Designing a nanobody against a polyketide cyclase/dehydrase/lipid transport protein

The target is annotated as a polyketide cyclase/dehydrase/lipid transport protein, and the chain used here may be one domain of it. Its site combines a helical stretch rich in aromatic side chains with nearby loops and strands.

Target sequence: MTEQDFALRYDRWFLPFSVPLGLGPRRARIRLAAGALEVRMGWAFRARIPLDAIRTAAPAPGRVTGWGVHGFAGDWLVNGSARGLVRLEVDPAASARMMGIPVPLRRLRLSVTDPAAFVAAVRSVA

Starting binder, a 120-residue nanobody: QVQLQESGGGLVQPGGSLRLSCAASGLTSSIYAMSWYRQAPGKERELVATTFSIGGSTQYADSVKGRFTISRDNAKNTVSLQMNSLKPEDTAVYYCNLMILRGAWLEPYWGQGTQVTVSS

The two are predicted to dock like this:
């Protein structure tokens, strides 16, 4: 119950591009553990989100124009796929690192292999 | 605005050759990779060949290894695909793809496609 791993979803066509950059699935992590949600995509993004700061978790289908890590002003997208998108709203803002730089995290979208299971798991502990 | 112009498609007999070319214009950021994809009727689009900007490495689909060669002219931002020993199974629309890297954000751009038909 308290420790669960989820997979960041990667489109198969994207793997040959993400892996050489160090952003591929082996260097990615989505983990519910020890009162926090941990999210990582290689060297580019790392966050530890206290579970009591997660206000909402829901599927968030929509268009994306790119893959990897993108955002500003506390609103971040971390995706290896255009599919399986979920959105978290976080208050108070959590601390994240984007390319090593500390940034606030207020809203996070992720591509998840099993978005329904992830949303249910987050809702059960937040 | 990034634009891709493909050329070189056509009709060829089995065993023949074609050379595809794709020129990129309107670039505002570094090119990470240039690639060729193809899509046959009723099938999903598949990667054929990729050339990476850093290191110049290349990758090929197993079905085309030894027959197709991807090459790049960095001065002209042009990628080419030399297709030899063509088979009917190579019939498809071929698409040029450009991957732009911005920090940790990759953006794909696609050409309109050029038809390759291998038939007796």
């Amino acid at each position: 119950m308290t420790e669960q791993d989820f997979a960041l979803r990667y489109d198969r066509w994207f793997l040959p591009f993400s892996v050489p950059l160090g952003l591929g699935p082996r260097r990615a992590r989505i983990r519910l553990a020890a009162g926090a949600l941990e999210v990582r995509m290689g060297w580019a993004f790392r966050a530890r989100i206290p579970l009591d700061a997660i206000r909402t978790a829901a599927p968030a289908p929509g268009r994306v124009t790119g893959w990897g890590v993108h955002g500003f002003a506390g609103d971040w997208l971390v995706n290896g796929s255009a599919r399986g998108l979920v959105r978290l709203e976080v208050d108070p803002a959590a601390s994240a690192r984007m390319m090593g730089i500390p940034v606030p995290l207020r809203r996070l979208r992720l591509s998840v292999t099993d978005p329904a299971a992830f949303v249910a798991a987050v809702r059960s502990v937040a | 605005q990034v634009q891709l112009q493909e050329s070189g498609g056509g009709l060829v007999q089995p065993g023949g050759s074609l050379r595809l070319s794709c020129a990129a214009s309107g670039l505002t950021s570094s090119i990470y990779a240039m690639s060729w994809y193809r899509q046959a009727p009723g099938k999903e689009r598949e990667l054929v060949a990729t050339t990476f900007s850093i290191g110049g490495s290349t990758q090929y689909a197993d079905s085309v290894k030894g027959r197709f060669t991807i090459s790049r002219d960095n001065a002209k931002n042009t990628v080419s695909l030399q297709m030899n020993s063509l088979k009917p199974e190579d019939t498809a629309v071929y698409y040029c793809n450009l991957m732009i890297l911005r920090g940790a954000w990759l953006e794909p751009y696609w050409g309109q496609g050029t038809q390759v038909t291998v038939s007796s």

Residues are numbered sequentially along each chain, not by an antibody scheme. All structures and outcomes here are computed, and none has been measured. Each round makes replacements in the binder and is compared with the best design so far.

At the start, the binder's Tyr32, Ala33, Thr50, Phe52 and Met99 gather around the target's Phe17. The binder's CDR3 loop also reaches target Trp13, Leu21, Trp43 and the segment from Gly66 to His70.

Round 1 makes Tyr32Ile in CDR1 with Ala104Met and Trp105Ser in CDR3, and it would seem that they leave predicted affinity lower. Binder Tyr32 hydrogen-bonds to the backbone of target Phe17, which isoleucine cannot do with its side chain. Met104 reaches more target residues than alanine but loses a backbone hydrogen bond to target Val69. Ser105 trades tryptophan's broad contact for a hydrogen bond and contact with target His70 alone. A new salt bridge from binder Glu44 to target Arg12 does not rescue the variant, and the starting design stays.

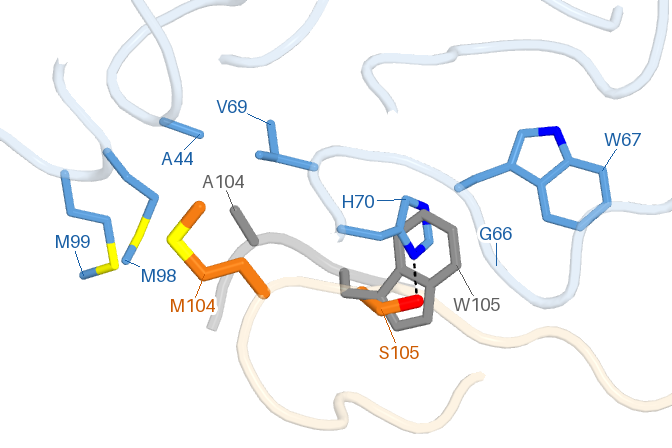
Ala104Met and Trp105Ser near target Ala44, Trp67, Val69 and His70, with old side chains gray, new ones orange and target residues blue. Each close-up shows one of several predicted models, with close polar atoms joined by dashes; the text follows the consensus of the predictions, so the two can differ.

Round 2 makes Ser30Asn in CDR1, Gln59Tyr in CDR2 and Leu106Phe in CDR3, and this variant's modelled grip is tighter than before. Neither Asn30 nor Tyr59 holds a steady contact. Binder Phe106 keeps leucine's contacts with target Phe14 and Leu21 and its backbone hydrogen bond to Trp67, while adding contact with Phe17, Leu23 and Trp67. The larger ring plausibly fills this hydrophobic patch better, though its share of the gain is not isolated. All three replacements carry forward.

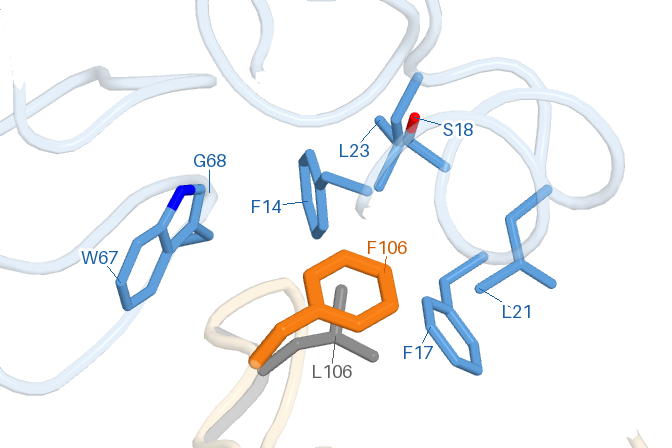
Leu106Phe among target Phe14, Phe17, Leu21, Leu23 and Trp67.

Round 3 makes Leu101Thr, Gly103Phe and Trp105Gly, all in CDR3, which are expected to weaken the complex greatly. The variant cannot be placed reliably on the target. Binder Leu101 and Gly103 only graze the target beforehand, whereas Trp105 lies along target Gly66 to His70 and reaches Leu77. Losing that ring, or shifting the loop's flexible glycine, could each contribute. The round 2 design stays.

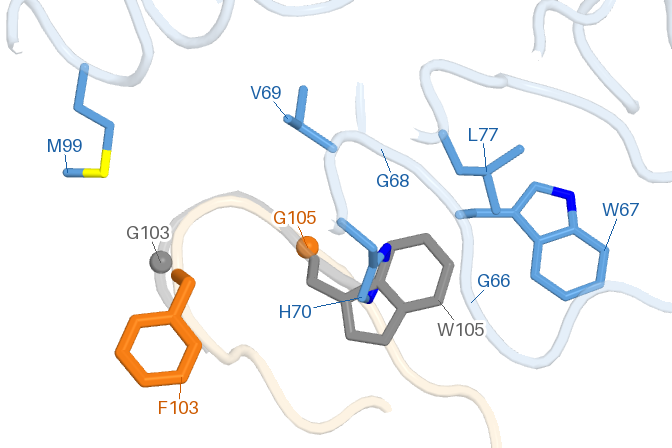
Trp105Gly and Gly103Phe near target Gly66 to His70, Leu77 and Met99.

Round 4 makes Met99Phe, Phe106Leu and Glu107Tyr in CDR3, which appear to leave predicted affinity much lower. Binder Phe99 adds contact with target Phe14, but Leu106 gives up the extra contacts of phenylalanine, and Tyr107 remains as peripheral as glutamate. The binder shifts, and its Tyr37 and Pro108 lose target Trp13, perhaps because a rigid ring at 99 fits less easily than flexible methionine. None of the three is kept.

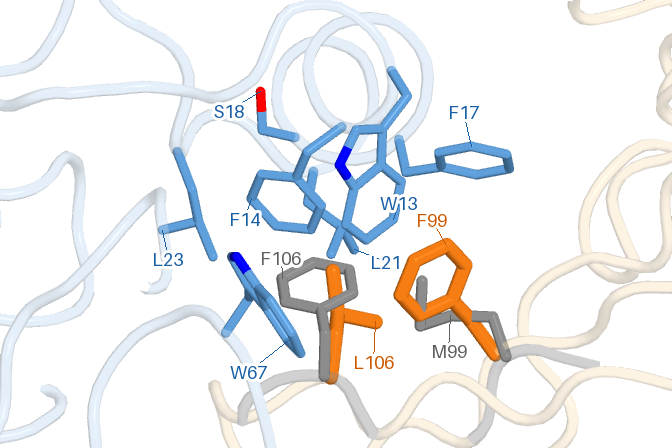
Phe106Leu and Met99Phe beside target Trp13, Phe14, Phe17 and Leu21.

Round 5 makes Ile54Arg in CDR2 with Ala104Gly and Phe106Leu, and the computed grip is far looser than before. No dependable binding arrangement emerges. Binder Ile54 has no steady contact to lose, but Ala104 touches target Trp43 and hydrogen-bonds through its backbone to Val69. Glycine may loosen that part of the loop just as leucine shrinks the anchor at 106. The variant is set aside.

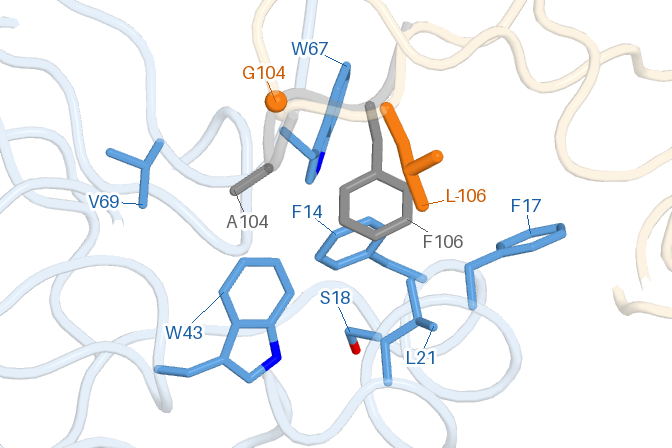
Phe106Leu and Ala104Gly, laid onto the earlier design's pose, near target Phe14, Leu21, Trp43 and Val69.

Round 6 makes Tyr32Ile, Trp105Phe and Pro108Phe, which are expected to weaken the complex sharply. Its position on the target becomes uncertain. Binder Pro108 normally rests against target Trp13 and Trp67, and proline also restrains the backbone. Phenylalanine is bulkier and lacks that restraint, but with two other contact residues changed, the cause remains open. The round 2 design stands.

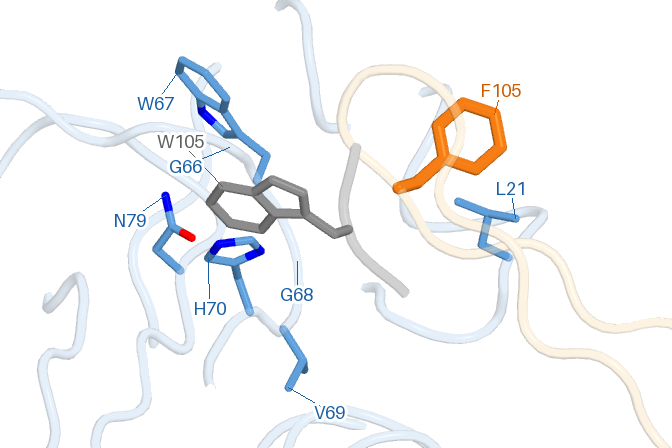
Trp105Phe beside target Gly66, Trp67, Val69 and His70.

Round 7 makes Phe52Asn in CDR2 with Asn97Arg and Phe106Tyr in CDR3, and predicted affinity ends up much lower. The modelling finds no convincing fit. Binder Phe52 and Asn97 only brush target Phe17 beforehand, while Phe106 sits among hydrophobic side chains. A new charge at 97 or a hydroxyl at 106 could be costly to bury there. These replacements are dropped.

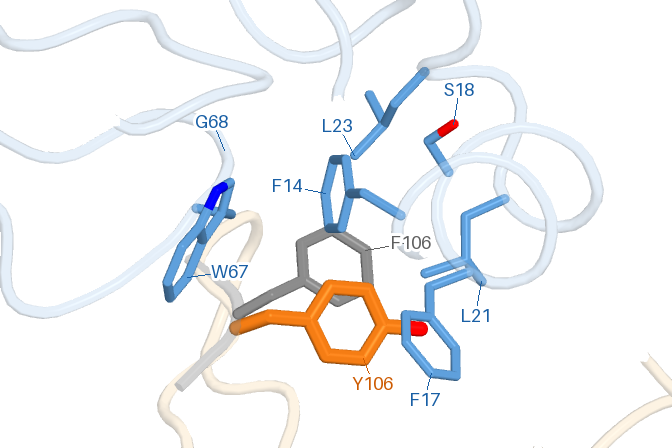
Phe106Tyr among target Phe14, Phe17, Leu21, Leu23 and Trp67.

Round 8 makes Ala33Gly in CDR1 with Gly103Ser and Pro108Ser, and the modelled grip is much looser. Binder Gly33 loses alanine's contact with target Phe17. Ser108 loses target Trp13 and only skims Trp67, while position 103 stays marginal. Small nonpolar contacts with the target's rings may matter more than their size suggests. The best design so far is unchanged.

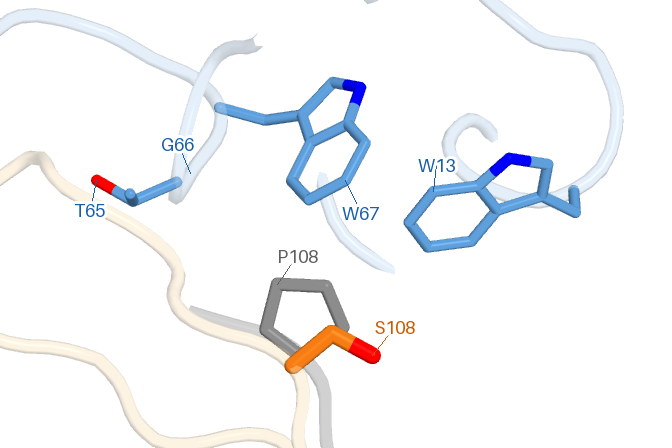
Pro108Ser beside target Trp13, Thr65, Gly66 and Trp67.

Round 9 makes Trp105Ser alone, which is expected to weaken the complex. Serine hydrogen-bonds to target His70 but gives up Gly66, Trp67, Gly68, Val69 and Leu77. Here the loss belongs to one replacement, and it suggests that a polar contact cannot repay the surface covered by tryptophan's flat ring. The binder keeps Trp105.

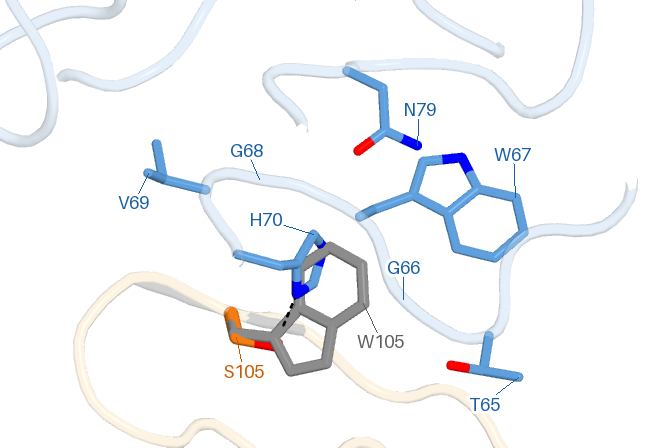
Trp105Ser along target Gly66 to His70.

Round 10 makes Tyr32Asn and Ser35Phe in CDR1 with Thr50Arg in CDR2, and they would seem to leave predicted affinity far lower. Binder Asn32 loses tyrosine's hydrogen bond and only grazes target Phe17. Phe35 gains contact with target Trp13, while Arg50 just reaches Trp13 and Pro16. Two large side chains, one charged, may crowd the approach to the helix. The variant is not kept.

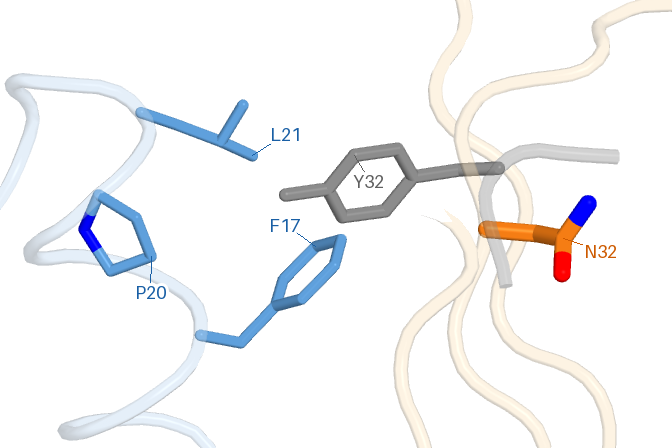
Tyr32Asn near target Phe17, Pro20 and Leu21.

Round 11 makes Phe52Trp, Ala104Ser and Phe106Leu, and the computed grip is again far looser. No trustworthy placement results, so only the old contacts offer clues. Serine puts a polar group where binder Ala104 meets target Trp43, tryptophan adds bulk near the helix, and leucine removes the ring at 106. Any could contribute, and the round 2 design remains.

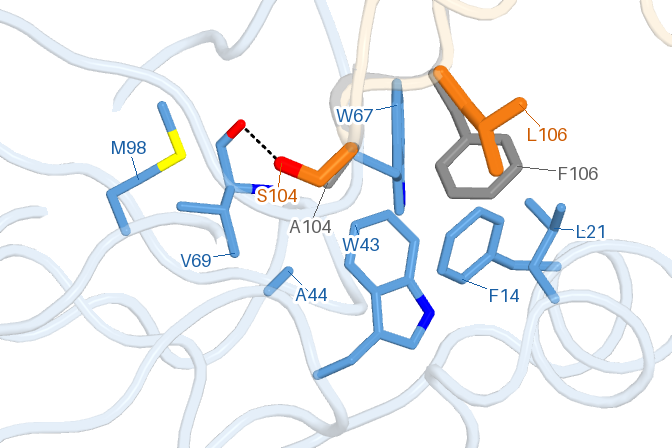
Phe106Leu and Ala104Ser near target Phe14, Leu21, Trp43 and Val69.

Round 12 makes Tyr32Glu, Phe52Trp and Pro108Ser, which are expected to weaken the complex greatly. The binder's placement is again unresolved. The variant removes the proline lying against target Trp13 and Trp67 and changes two side chains near Phe17. Phe52Trp and Pro108Ser have each appeared in another large loss, but never alone. All three are discarded.

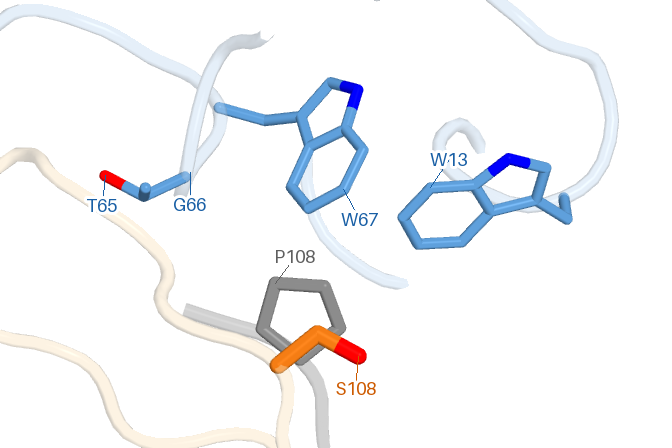
Pro108Ser near target Trp13 and Trp67.

Round 13 makes Tyr32Asp alone, and it would seem to leave predicted affinity higher. Aspartate has no steady target contact, so tyrosine's hydrogen bond and its contacts with target Phe17 and Leu21 disappear. Elsewhere, binder Glu44 gains contact with target Arg12, binder Phe52 with Leu21, and binder Met99 with Phe14. The interface may settle differently, though the contacts do not fully explain the gain. The earlier losses involving position 32 therefore cannot simply be blamed on removing tyrosine. Asp32 carries forward.

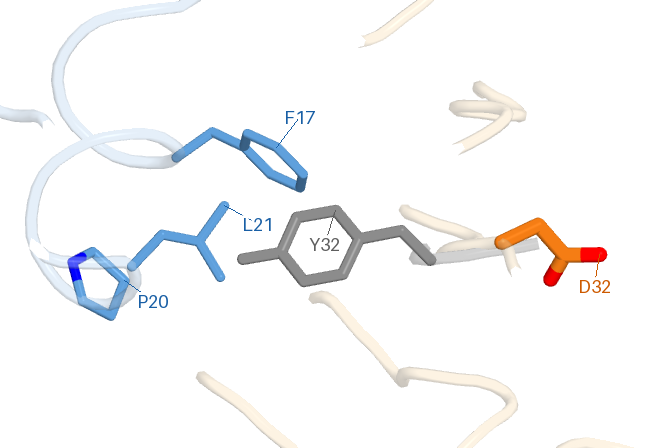
Tyr32Asp near target Phe17, Pro20 and Leu21.

Round 14 makes Asp32Tyr, Thr50Gly and Tyr59Gln, and the modelled grip is tighter than before. Binder Tyr32 regains its old contacts, Gly50 loses threonine's faint touch on target Phe17, and Gln59 brushes target Pro16. Binder Tyr37 gains target Phe17, while binder Phe52 loses Leu21 and binder Met99 loses Trp13 and Phe14. Removing the side chain at 50 may make room for the helix. This variant differs from the round 2 design only at 50 and 59, so that pair accounts for its advantage over that design. It becomes the best design so far.

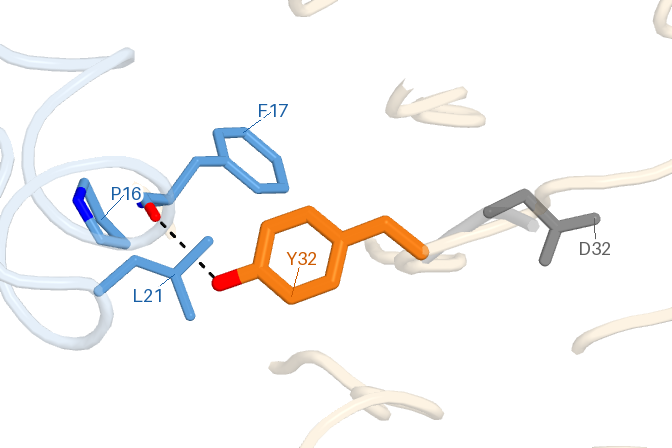
Asp32Tyr beside target Pro16, Phe17 and Leu21.

Round 15 makes Ala33Val, Met99Leu and Ala104Gly, which are expected to weaken the complex severely. The variant has no reliable bound position. Binder Ala33 and Met99 both touch target Phe17, where branched side chains may fit poorly, and glycine removes the methyl group facing target Trp43. The round 14 design stays.

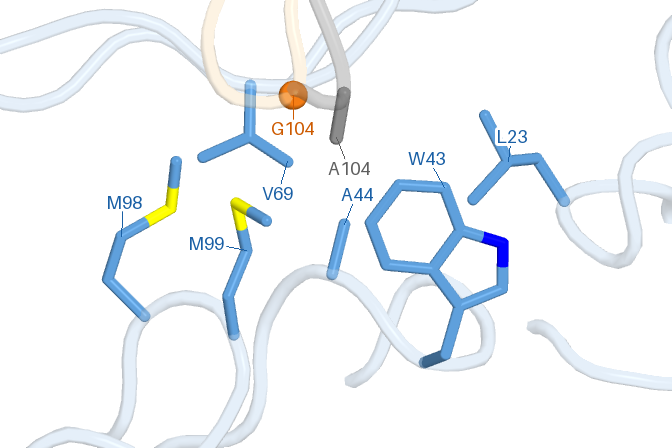
Ala104Gly near target Trp43, Ala44 and Val69.

Round 16 makes Ile54Tyr, Trp105Ile and Pro108Tyr, which appear to leave predicted affinity much lower. Where this variant binds is uncertain. Binder Ile54 only skims target Leu21, so the likelier causes are the loss of tryptophan's flat surface and of the proline beside target Trp13 and Trp67. Nothing carries forward.

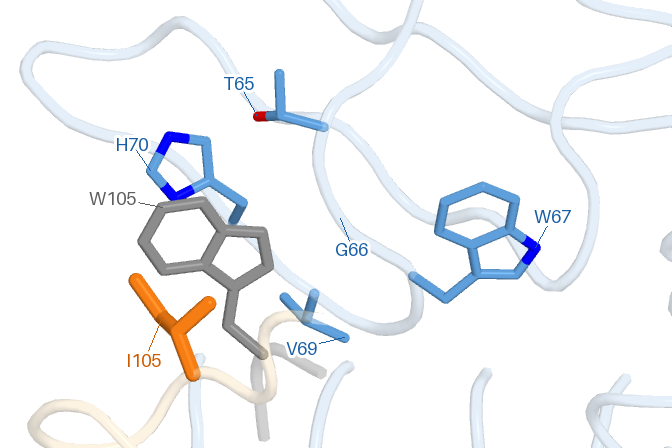
Trp105Ile, laid onto the earlier design's pose, beside target Gly66, Trp67, Val69 and His70.

Round 17 makes Phe52Tyr, Ala104Leu and Trp105Gln, and the computed grip is looser than before. Binder Tyr52 still meets target Phe17, and Leu104 keeps its backbone hydrogen bond while reaching more of the target. Gln105 hydrogen-bonds to target Thr65 and His70 but loses Trp67 and Val69, and binder Tyr32 loses its hydrogen bond. As with serine at 105, polar contacts seem a poor exchange for the ring. The variant is not kept.

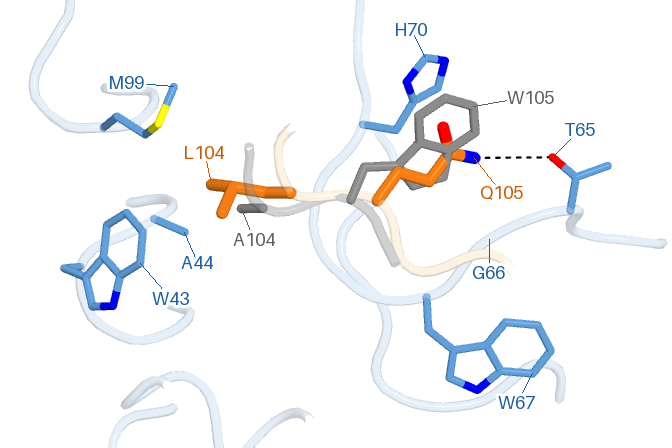
Ala104Leu and Trp105Gln near target Trp43, Thr65, Trp67 and His70.

The best design overall comes from round 14 and carries Ser30Asn, Thr50Gly and Leu106Phe relative to the start. It is predicted to bind far better than the starting design, with a confidently modelled interface.

Its sequence is: QVQLQESGGGLVQPGGSLRLSCAASGLTSNIYAMSWYRQAPGKERELVAGTFSIGGSTQYADSVKGRFTISRDNAKNTVSLQMNSLKPEDTAVYYCNLMILRGAWFEPYWGQGTQVTVSS

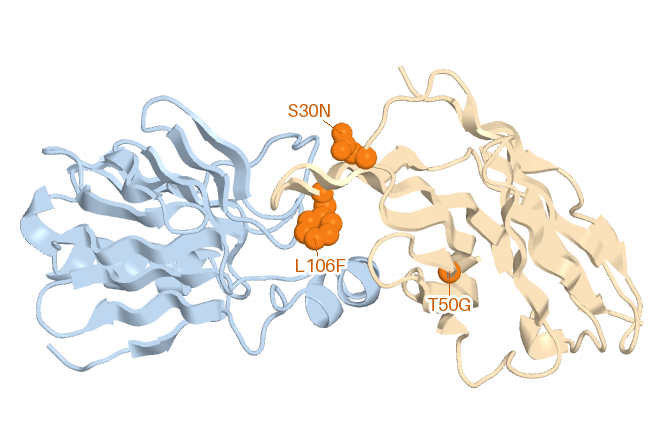
The whole final complex, with the target pale blue, the binder pale orange and side chains that differ from the start as orange spheres.

The predictions favor a binder that covers this target's aromatic surface with well-fitted nonpolar groups. In CDR3, they favor tryptophan at 105 along the target's Gly66 to His70, and phenylalanine at 106 among its Phe14, Phe17, Leu21, Leu23 and Trp67. Binder Ala104 and Phe106 hold backbone hydrogen bonds to target Val69 and Trp67, and compact Pro108 rests against Trp13 and Trp67. Only the preference at 105 is supported by a lone replacement, so the others are less certain.

Around target Phe17, the favored binder has small residues at 33 and 50, flexible methionine at 99 and rings at 37 and 52. Tyrosine at 32 belongs to the best design, although aspartate is favored there in another background. The binder's framework also takes part, with Tyr37 and Trp110 at target Trp13, Glu44 at Arg12 and Leu47 at Pro16. The predictions argue against trading Trp105 for a smaller polar side chain and, more tentatively, against shrinking Phe106, replacing Pro108, putting glycine at 104, or crowding the helix with bulky or positively charged residues.